Side-chain replacements in a nanobody against a STAS/SEC14 domain-containing protein

The target was a bacterial STAS/SEC14 domain-containing protein.

Target sequence: MLEILDSRDDVIAIKMSHKITGADLETTMDCLVEALAKHEIIHVFVETEAIDGIEISALPSHMARAMPLFGKLDRFGRVAVVADQAWVRLESRLESALLPNISYRAYTPEEREQALAWACGISP

Starting nanobody sequence: QVQLQESGGGLVQAGGSLRLSCAASGSISSGDIMGWYRQAPGKQREFVAISLLDLTEYAGSVKGRFTISRDNAKNTVYLQMNSLEPEDTAVYYCNVRIGLVEYWGQGTQVTVSA

Here is the predicted structure of the unmutated complex.
Amino acid sequence: MLEILDSRDDVIAIKMSHKITGADLETTMDCLVEALAKHEIIHVFVETEAIDGIEISALPSHMARAMPLFGKLDRFGRVAVVADQAWVRLESRLESALLPNISYRAYTPEEREQALAWACGISP
Amino acid sequence: QVQLQESGGGLVQAGGSLRLSCAASGSISSGDIMGWYRQAPGKQREFVAISLLDLTEYAGSVKGRFTISRDNAKNTVYLQMNSLEPEDTAVYYCNVRIGLVEYWGQGTQVTVSA
């Protein structure tokens, strides 16, 4: 399930919960593409809760759509991940190590306001 | 298919130490997540420690006292528990995550007496 959150124009803020569908992935990519069309640098705030699956049949199409973004990593400033599940936070920390040019941080739900403030550039 | 077997639980006095082991059968790689969870009587299962490659994370209540480690050649994860407190009393469960699929052990009882 995907929920688009209110945020600044250059900050993509979303919440994902339970099973992530192909439609959820498409909507997320639409938001990213639209923001990149309007801003040189965008930031991301992702909240996850009780993730228990992804529609596997949607992954090839999603990856094809995501592939060009690997050539545009300099267009991403800050990425904050707020996750209630430790495995999601640990996966996010691995991604951070693999993408050293992006400021990528993982947070607990108790740190949600800190994460949002950081993603918006309000606090260090 | 993965099967998990915990060992090393028991009764210990407060301030003592225990080492839990969990052997996994089946195909596990170093890129798979292994970890420990616990469930005290009347409470929900809670996260304790998790390991992925060289990365680890601990619950705040055990940080500095517990250490997770793994031997990838033996498909085994360990939990060294030091400075044990009565509130650490619980059934400890081994967990392996391969992609989106989770496997759980049967659990081992840890009891910490005052």

Every structure and every effect on binding described here was a computational prediction, not an experimental measurement.

The first mutant, with phenylalanine in place of the nanobody's Ile50 and glutamine in place of Leu52, was strongly disfavored by the calculation. These CDR2 residues had covered a target helix, Ile50 lying against Ala86, Trp87 and Leu90, and Leu52 against Leu90, Glu91 and Leu94. No reliable complex emerged, perhaps because added bulk or polarity suited this largely nonpolar surface poorly.

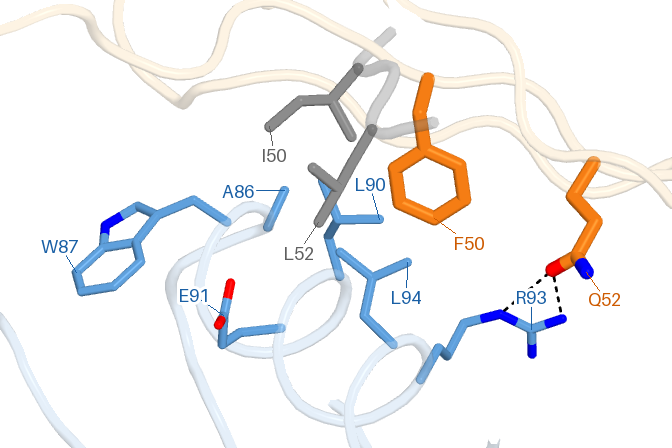
Phenylalanine and glutamine in place of Ile50 and Leu52 (old side chains gray, new orange), with target Trp87, Leu90 and Leu94 (blue). Only one of the repeated predictions is pictured each time, with dashes for its possible hydrogen bonds; a bond that most other predictions lack is treated as absent in the text.

Valine in place of Ile33, phenylalanine in place of Leu52 and lysine in place of Leu55 gave far lower predicted affinity than the starting design. Ile33, in CDR1, had touched target Trp87 and Glu91, and Leu55 target Leu90, Arg93 and Leu94. The arginine may have repelled the lysine, although the mutant's placement was uncertain.

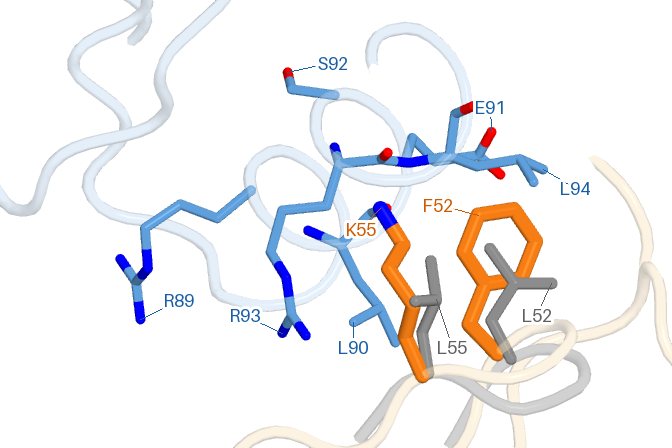
Phenylalanine and lysine in place of Leu52 and Leu55, overlaid on the earlier pose, with target Leu90, Arg93 and Leu94.

Threonine in place of Ile50, with phenylalanine in place of Leu55, was predicted to be very harmful. The model was too uncertain to show new contacts, but small, polar threonine would plausibly cover target Trp87 and Leu90 less well than isoleucine had.

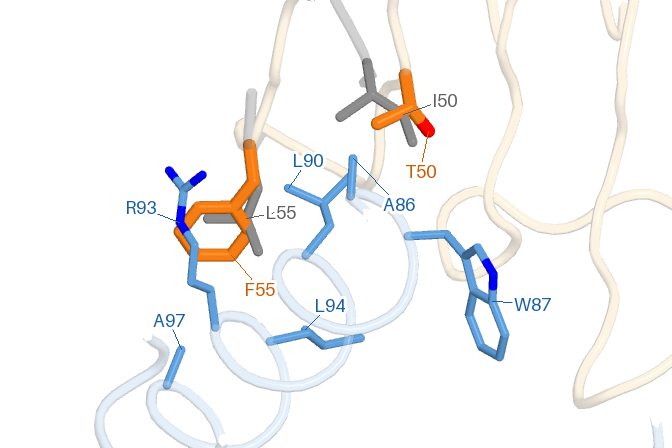
Threonine and phenylalanine in place of Ile50 and Leu55, with target Trp87, Leu90 and Arg93.

The calculation also strongly disfavored phenylalanine in place of Ile50 combined with valine in place of Thr56. Thr56 had made a backbone hydrogen bond to target Arg93, whose fate could not be determined. Recurrence cast suspicion on the ring at position 50, and the starting design remained the best so far.

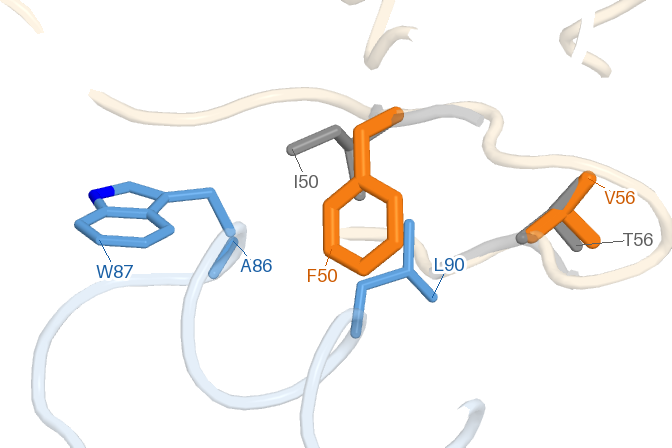
Phenylalanine and valine in place of Ile50 and Thr56, overlaid on the earlier pose, with target Ala86, Trp87 and Leu90.

With phenylalanine in place of Gly31 and leucine in place of Ile50, predicted affinity was higher. Gly31, in CDR1, had lacked a steady partner, whereas Phe31 grazed target Leu94. Leu50 kept the contacts with target Ala86, Trp87 and Leu90, offering the same volume with different branching. Nearby, the binder's Glu57 gained a salt bridge to target Arg93, while Leu55 lost its contact with target Leu90. Either replacement could have been responsible, and both were carried forward.

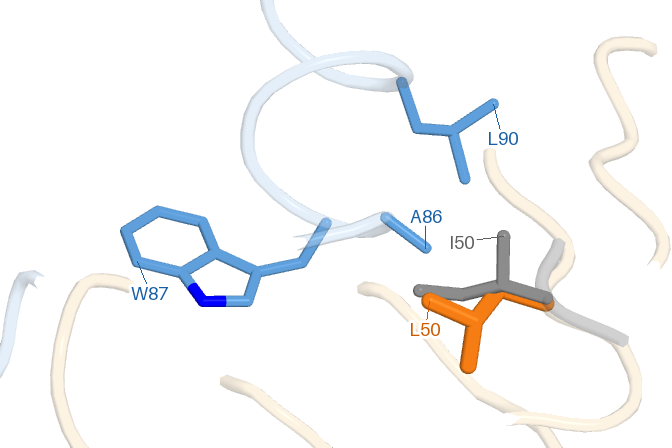
Leucine in place of Ile50, with target Ala86, Trp87 and Leu90.

Phenylalanine in place of Leu55 and lysine in place of Leu100 lowered predicted affinity sharply from this new level. Leu100, in CDR3, had rested against Ile54 in a target loop, a nonpolar partner probably ill suited to a charge. The mutant yielded no dependable structure to confirm this.

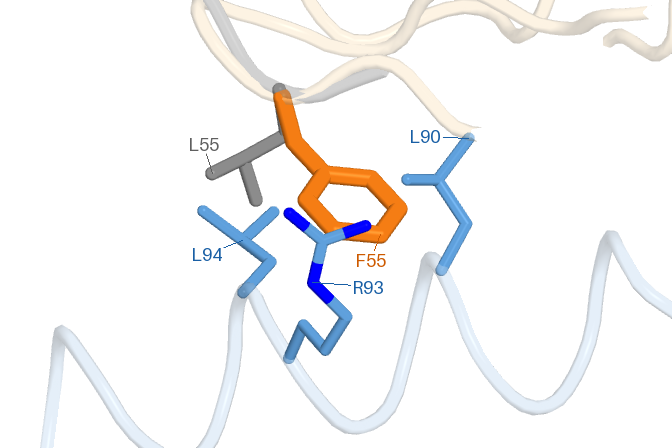
Phenylalanine in place of Leu55, overlaid on the earlier pose, with target Leu90, Arg93 and Leu94.

A mutant with proline in place of Ile33, isoleucine in place of Leu55 and valine in place of Ile98 was disfavored by the calculation. Pro33 retained target Trp87 but lost Glu91. Ile55 met target Arg93 and Leu94 as leucine had, and position 98 had no stable contact before or after. Proline's shorter reach or constrained backbone was therefore a possible cause.

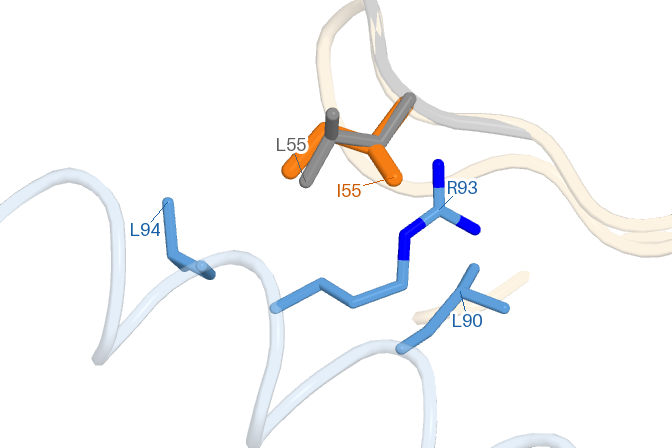
Isoleucine in place of Leu55, with target Leu90, Arg93 and Leu94.

Methionine in place of Ile33, phenylalanine in place of Leu55 and aspartate in place of Glu57 were together predicted to be harmful. Met33 and Phe55 each added contact with target Leu90, although the binder's Leu52 lost target Glu91. Glu57 had paired with target Arg89 and Arg93 and touched Leu90, whereas the shorter aspartate kept only the salt bridge to Arg89. The added packing apparently did not offset these losses.

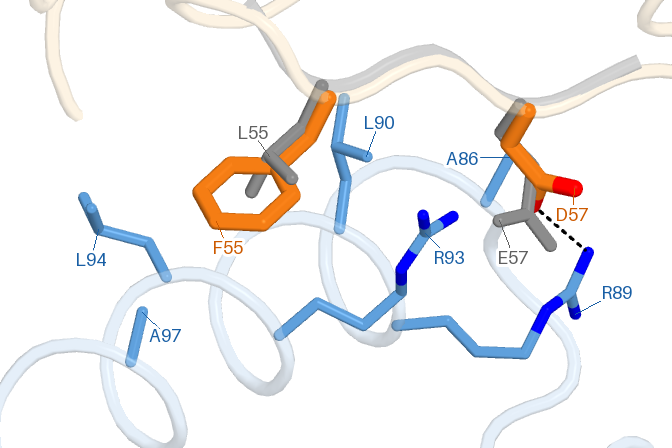
Phenylalanine and aspartate in place of Leu55 and Glu57, with target Arg89, Leu90 and Arg93.

Predicted affinity was far lower with lysine in place of Ile33, valine in place of Leu50 and tryptophan in place of Thr56. The nanobody sat differently: Lys33 only brushed target Glu91, Val50 scarcely reached target Val88 and Ser92, and the backbone hydrogen bond at position 56 moved from target Arg93 to Gln85. Weakened nonpolar packing around target Trp87 may have allowed the shift.

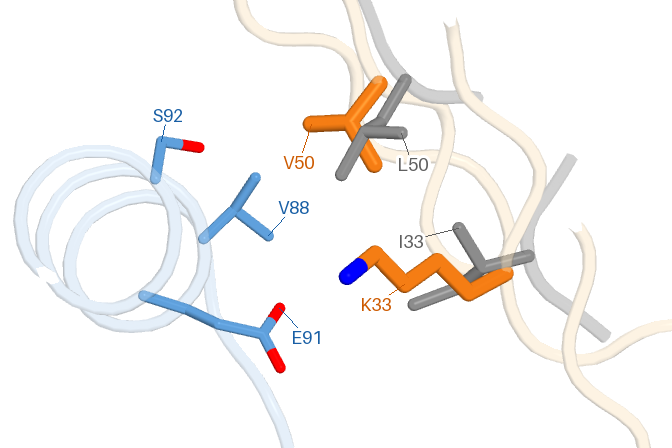
Lysine and valine in place of Ile33 and Leu50, the old binder overlaid on the new pose, with target Val88, Glu91 and Ser92.

Valine in place of Leu52, aspartate in place of Thr56 and leucine in place of Arg97 were heavily disfavored by the calculation. The original residues had engaged the target helix from Trp87, which Arg97 lay against, to Leu94. Without a trustworthy model of the mutant, contacts could not explain the loss.

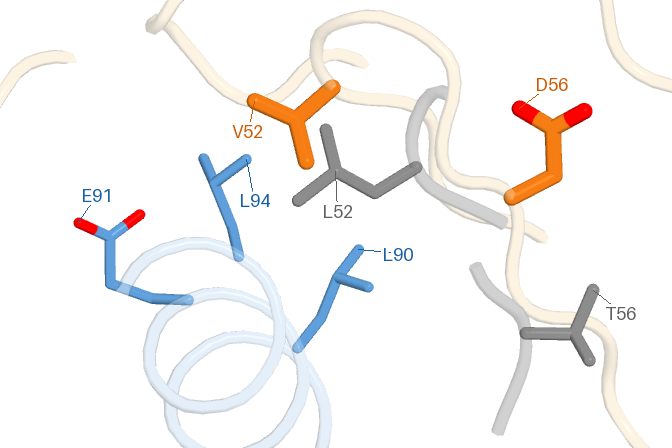
Valine and aspartate in place of Leu52 and Thr56, with target Leu90, Glu91 and Leu94.

Tryptophan in place of Leu50, isoleucine in place of Arg97 and valine in place of Leu100 were predicted to be severely harmful. No convincing arrangement was found. Tryptophan may have been too large for the space leucine had filled beside target Ala86, Trp87 and Leu90.

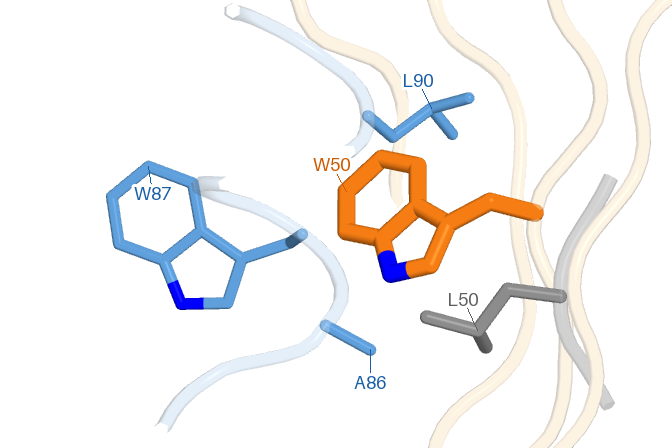
Tryptophan in place of Leu50, with target Ala86, Trp87 and Leu90.

Arginine in place of Ser51 and valine in place of Arg97 left predicted affinity essentially unchanged. Position 51 still only skimmed target Leu90, and Val97 kept the contact with target Trp87, suggesting that a charge there was dispensable. The binder's Leu100 gained packing against target Ile51 and a backbone-to-backbone hydrogen bond with target Gly53, and its Glu102 reached Trp87. However, Ile33 lost target Glu91, and Glu57 its salt bridge to target Arg89. Neither replacement was kept.

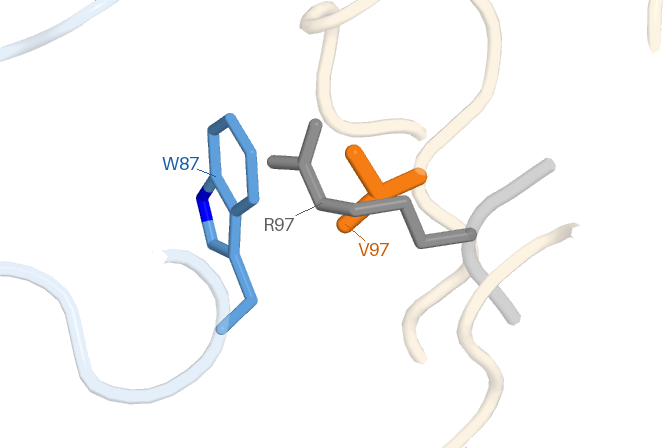
Valine in place of Arg97, with target Trp87.

Asparagine in place of Ser51, with tryptophan in place of Leu100, was favored by the calculation. Asn51 stayed at the fringe of target Leu90. Where leucine had met only target Ile54, Trp100 spanned target Ile51, Gly53, Ile54 and Trp87. Its broad ring, linking loop and helix, was the likelier source of the gain, though it was not tested alone. This mutant became the best design so far.

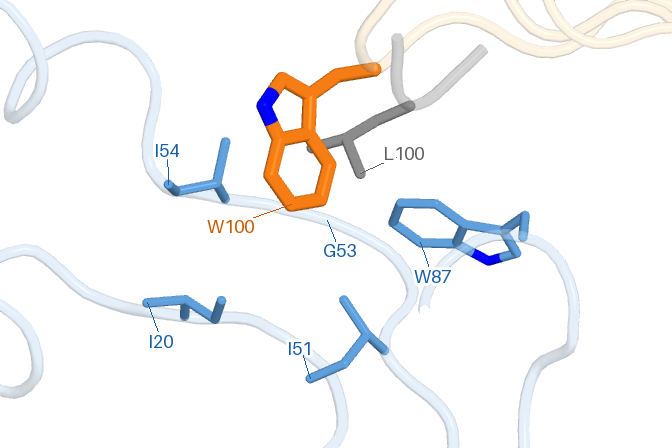
Tryptophan in place of Leu100, with target Ile20, Ile51, Gly53, Ile54 and Trp87.

With proline in place of both Leu55 and Glu57, and leucine in place of Thr56, predicted affinity was much lower. The complex could not be modelled reliably. The carboxylate that had paired with target Arg89 and Arg93 was gone, and the prolines may also have distorted CDR2.

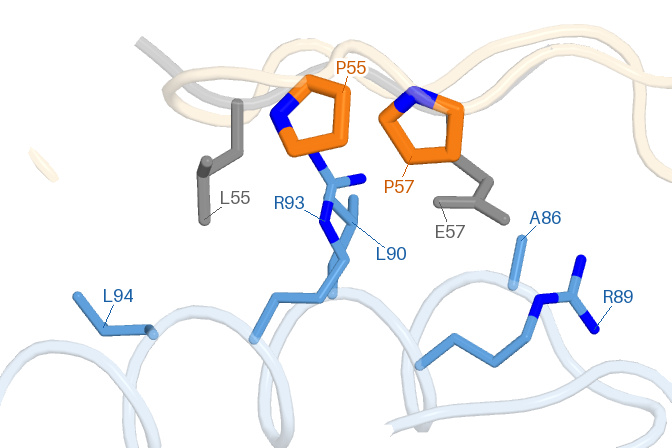
Prolines in place of Leu55 and Glu57, overlaid on the earlier pose, with target Arg89, Leu90 and Arg93.

Alanine in place of Ser30, valine in place of Leu53 and aspartate in place of Leu55 were predicted to be helpful. Position 30 still had no steady partner, and Val53 touched target Leu94 more lightly than leucine had. Leu55 had lain against target Arg93 and Leu94, whereas Asp55 formed a salt bridge with Arg93 and met Leu90. The binder's Phe31 settled against Leu94 and its Glu57 against Arg93, while its Ile33 lost a contact with Leu90 and its Thr56 the hydrogen bond to Arg93. Better charge pairing plausibly contributed, and all three replacements were retained.

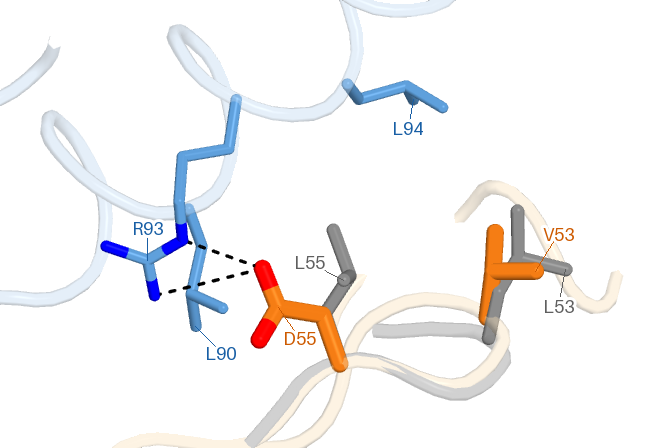
Valine and aspartate in place of Leu53 and Leu55, with target Leu90, Arg93 and Leu94.

Tryptophan in place of Leu50, alanine in place of Leu52 and aspartate in place of Glu57 were strongly disfavored by the calculation. The binding mode was left unresolved. Crowding near target Trp87, lost coverage of Leu94 and a shorter reach toward the target's arginines were all possible causes.

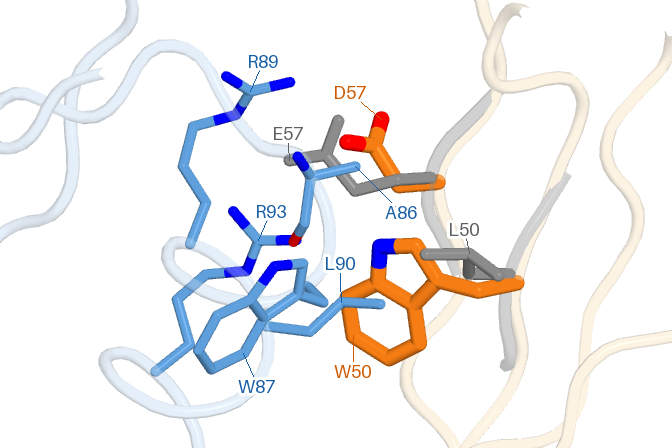
Tryptophan and aspartate in place of Leu50 and Glu57, overlaid on the earlier pose, with target Trp87, Arg89 and Arg93.

The best design overall carried Ala30, Phe31, Leu50, Asn51, Val53, Asp55 and Trp100. Its predicted affinity was far higher than that of the starting nanobody, and its interface was modelled with confidence.

Final sequence: QVQLQESGGGLVQAGGSLRLSCAASGSISAFDIMGWYRQAPGKQREFVALNLVDDTEYAGSVKGRFTISRDNAKNTVYLQMNSLEPEDTAVYYCNVRIGWVEYWGQGTQVTVSA

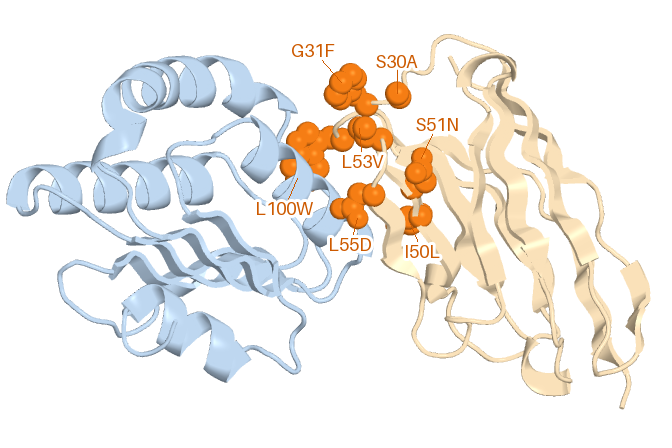
The final complex, with the target pale blue, the binder pale orange and side chains that differ from the start as orange spheres.

The predictions favored a binder that covered the target helix from Ala86 to Leu94 with nonpolar side chains: aliphatic Ile33, Leu50 and Leu52, flanked by aromatic Phe31 and framework Phe47. They favored acids opposite target Arg89 and Arg93, with aspartate at binder position 55 and the longer glutamate at 57. A large aromatic residue at 100 joined the target's loop to Trp87, which either arginine or valine at 97 could also touch. The choices to avoid, each seen only alongside other replacements, were aromatic or smaller residues at 50, departures from Ile33 or Leu52, lysine or phenylalanine at 55, lysine at 100, a shortened acid at 57, and proline in CDR2.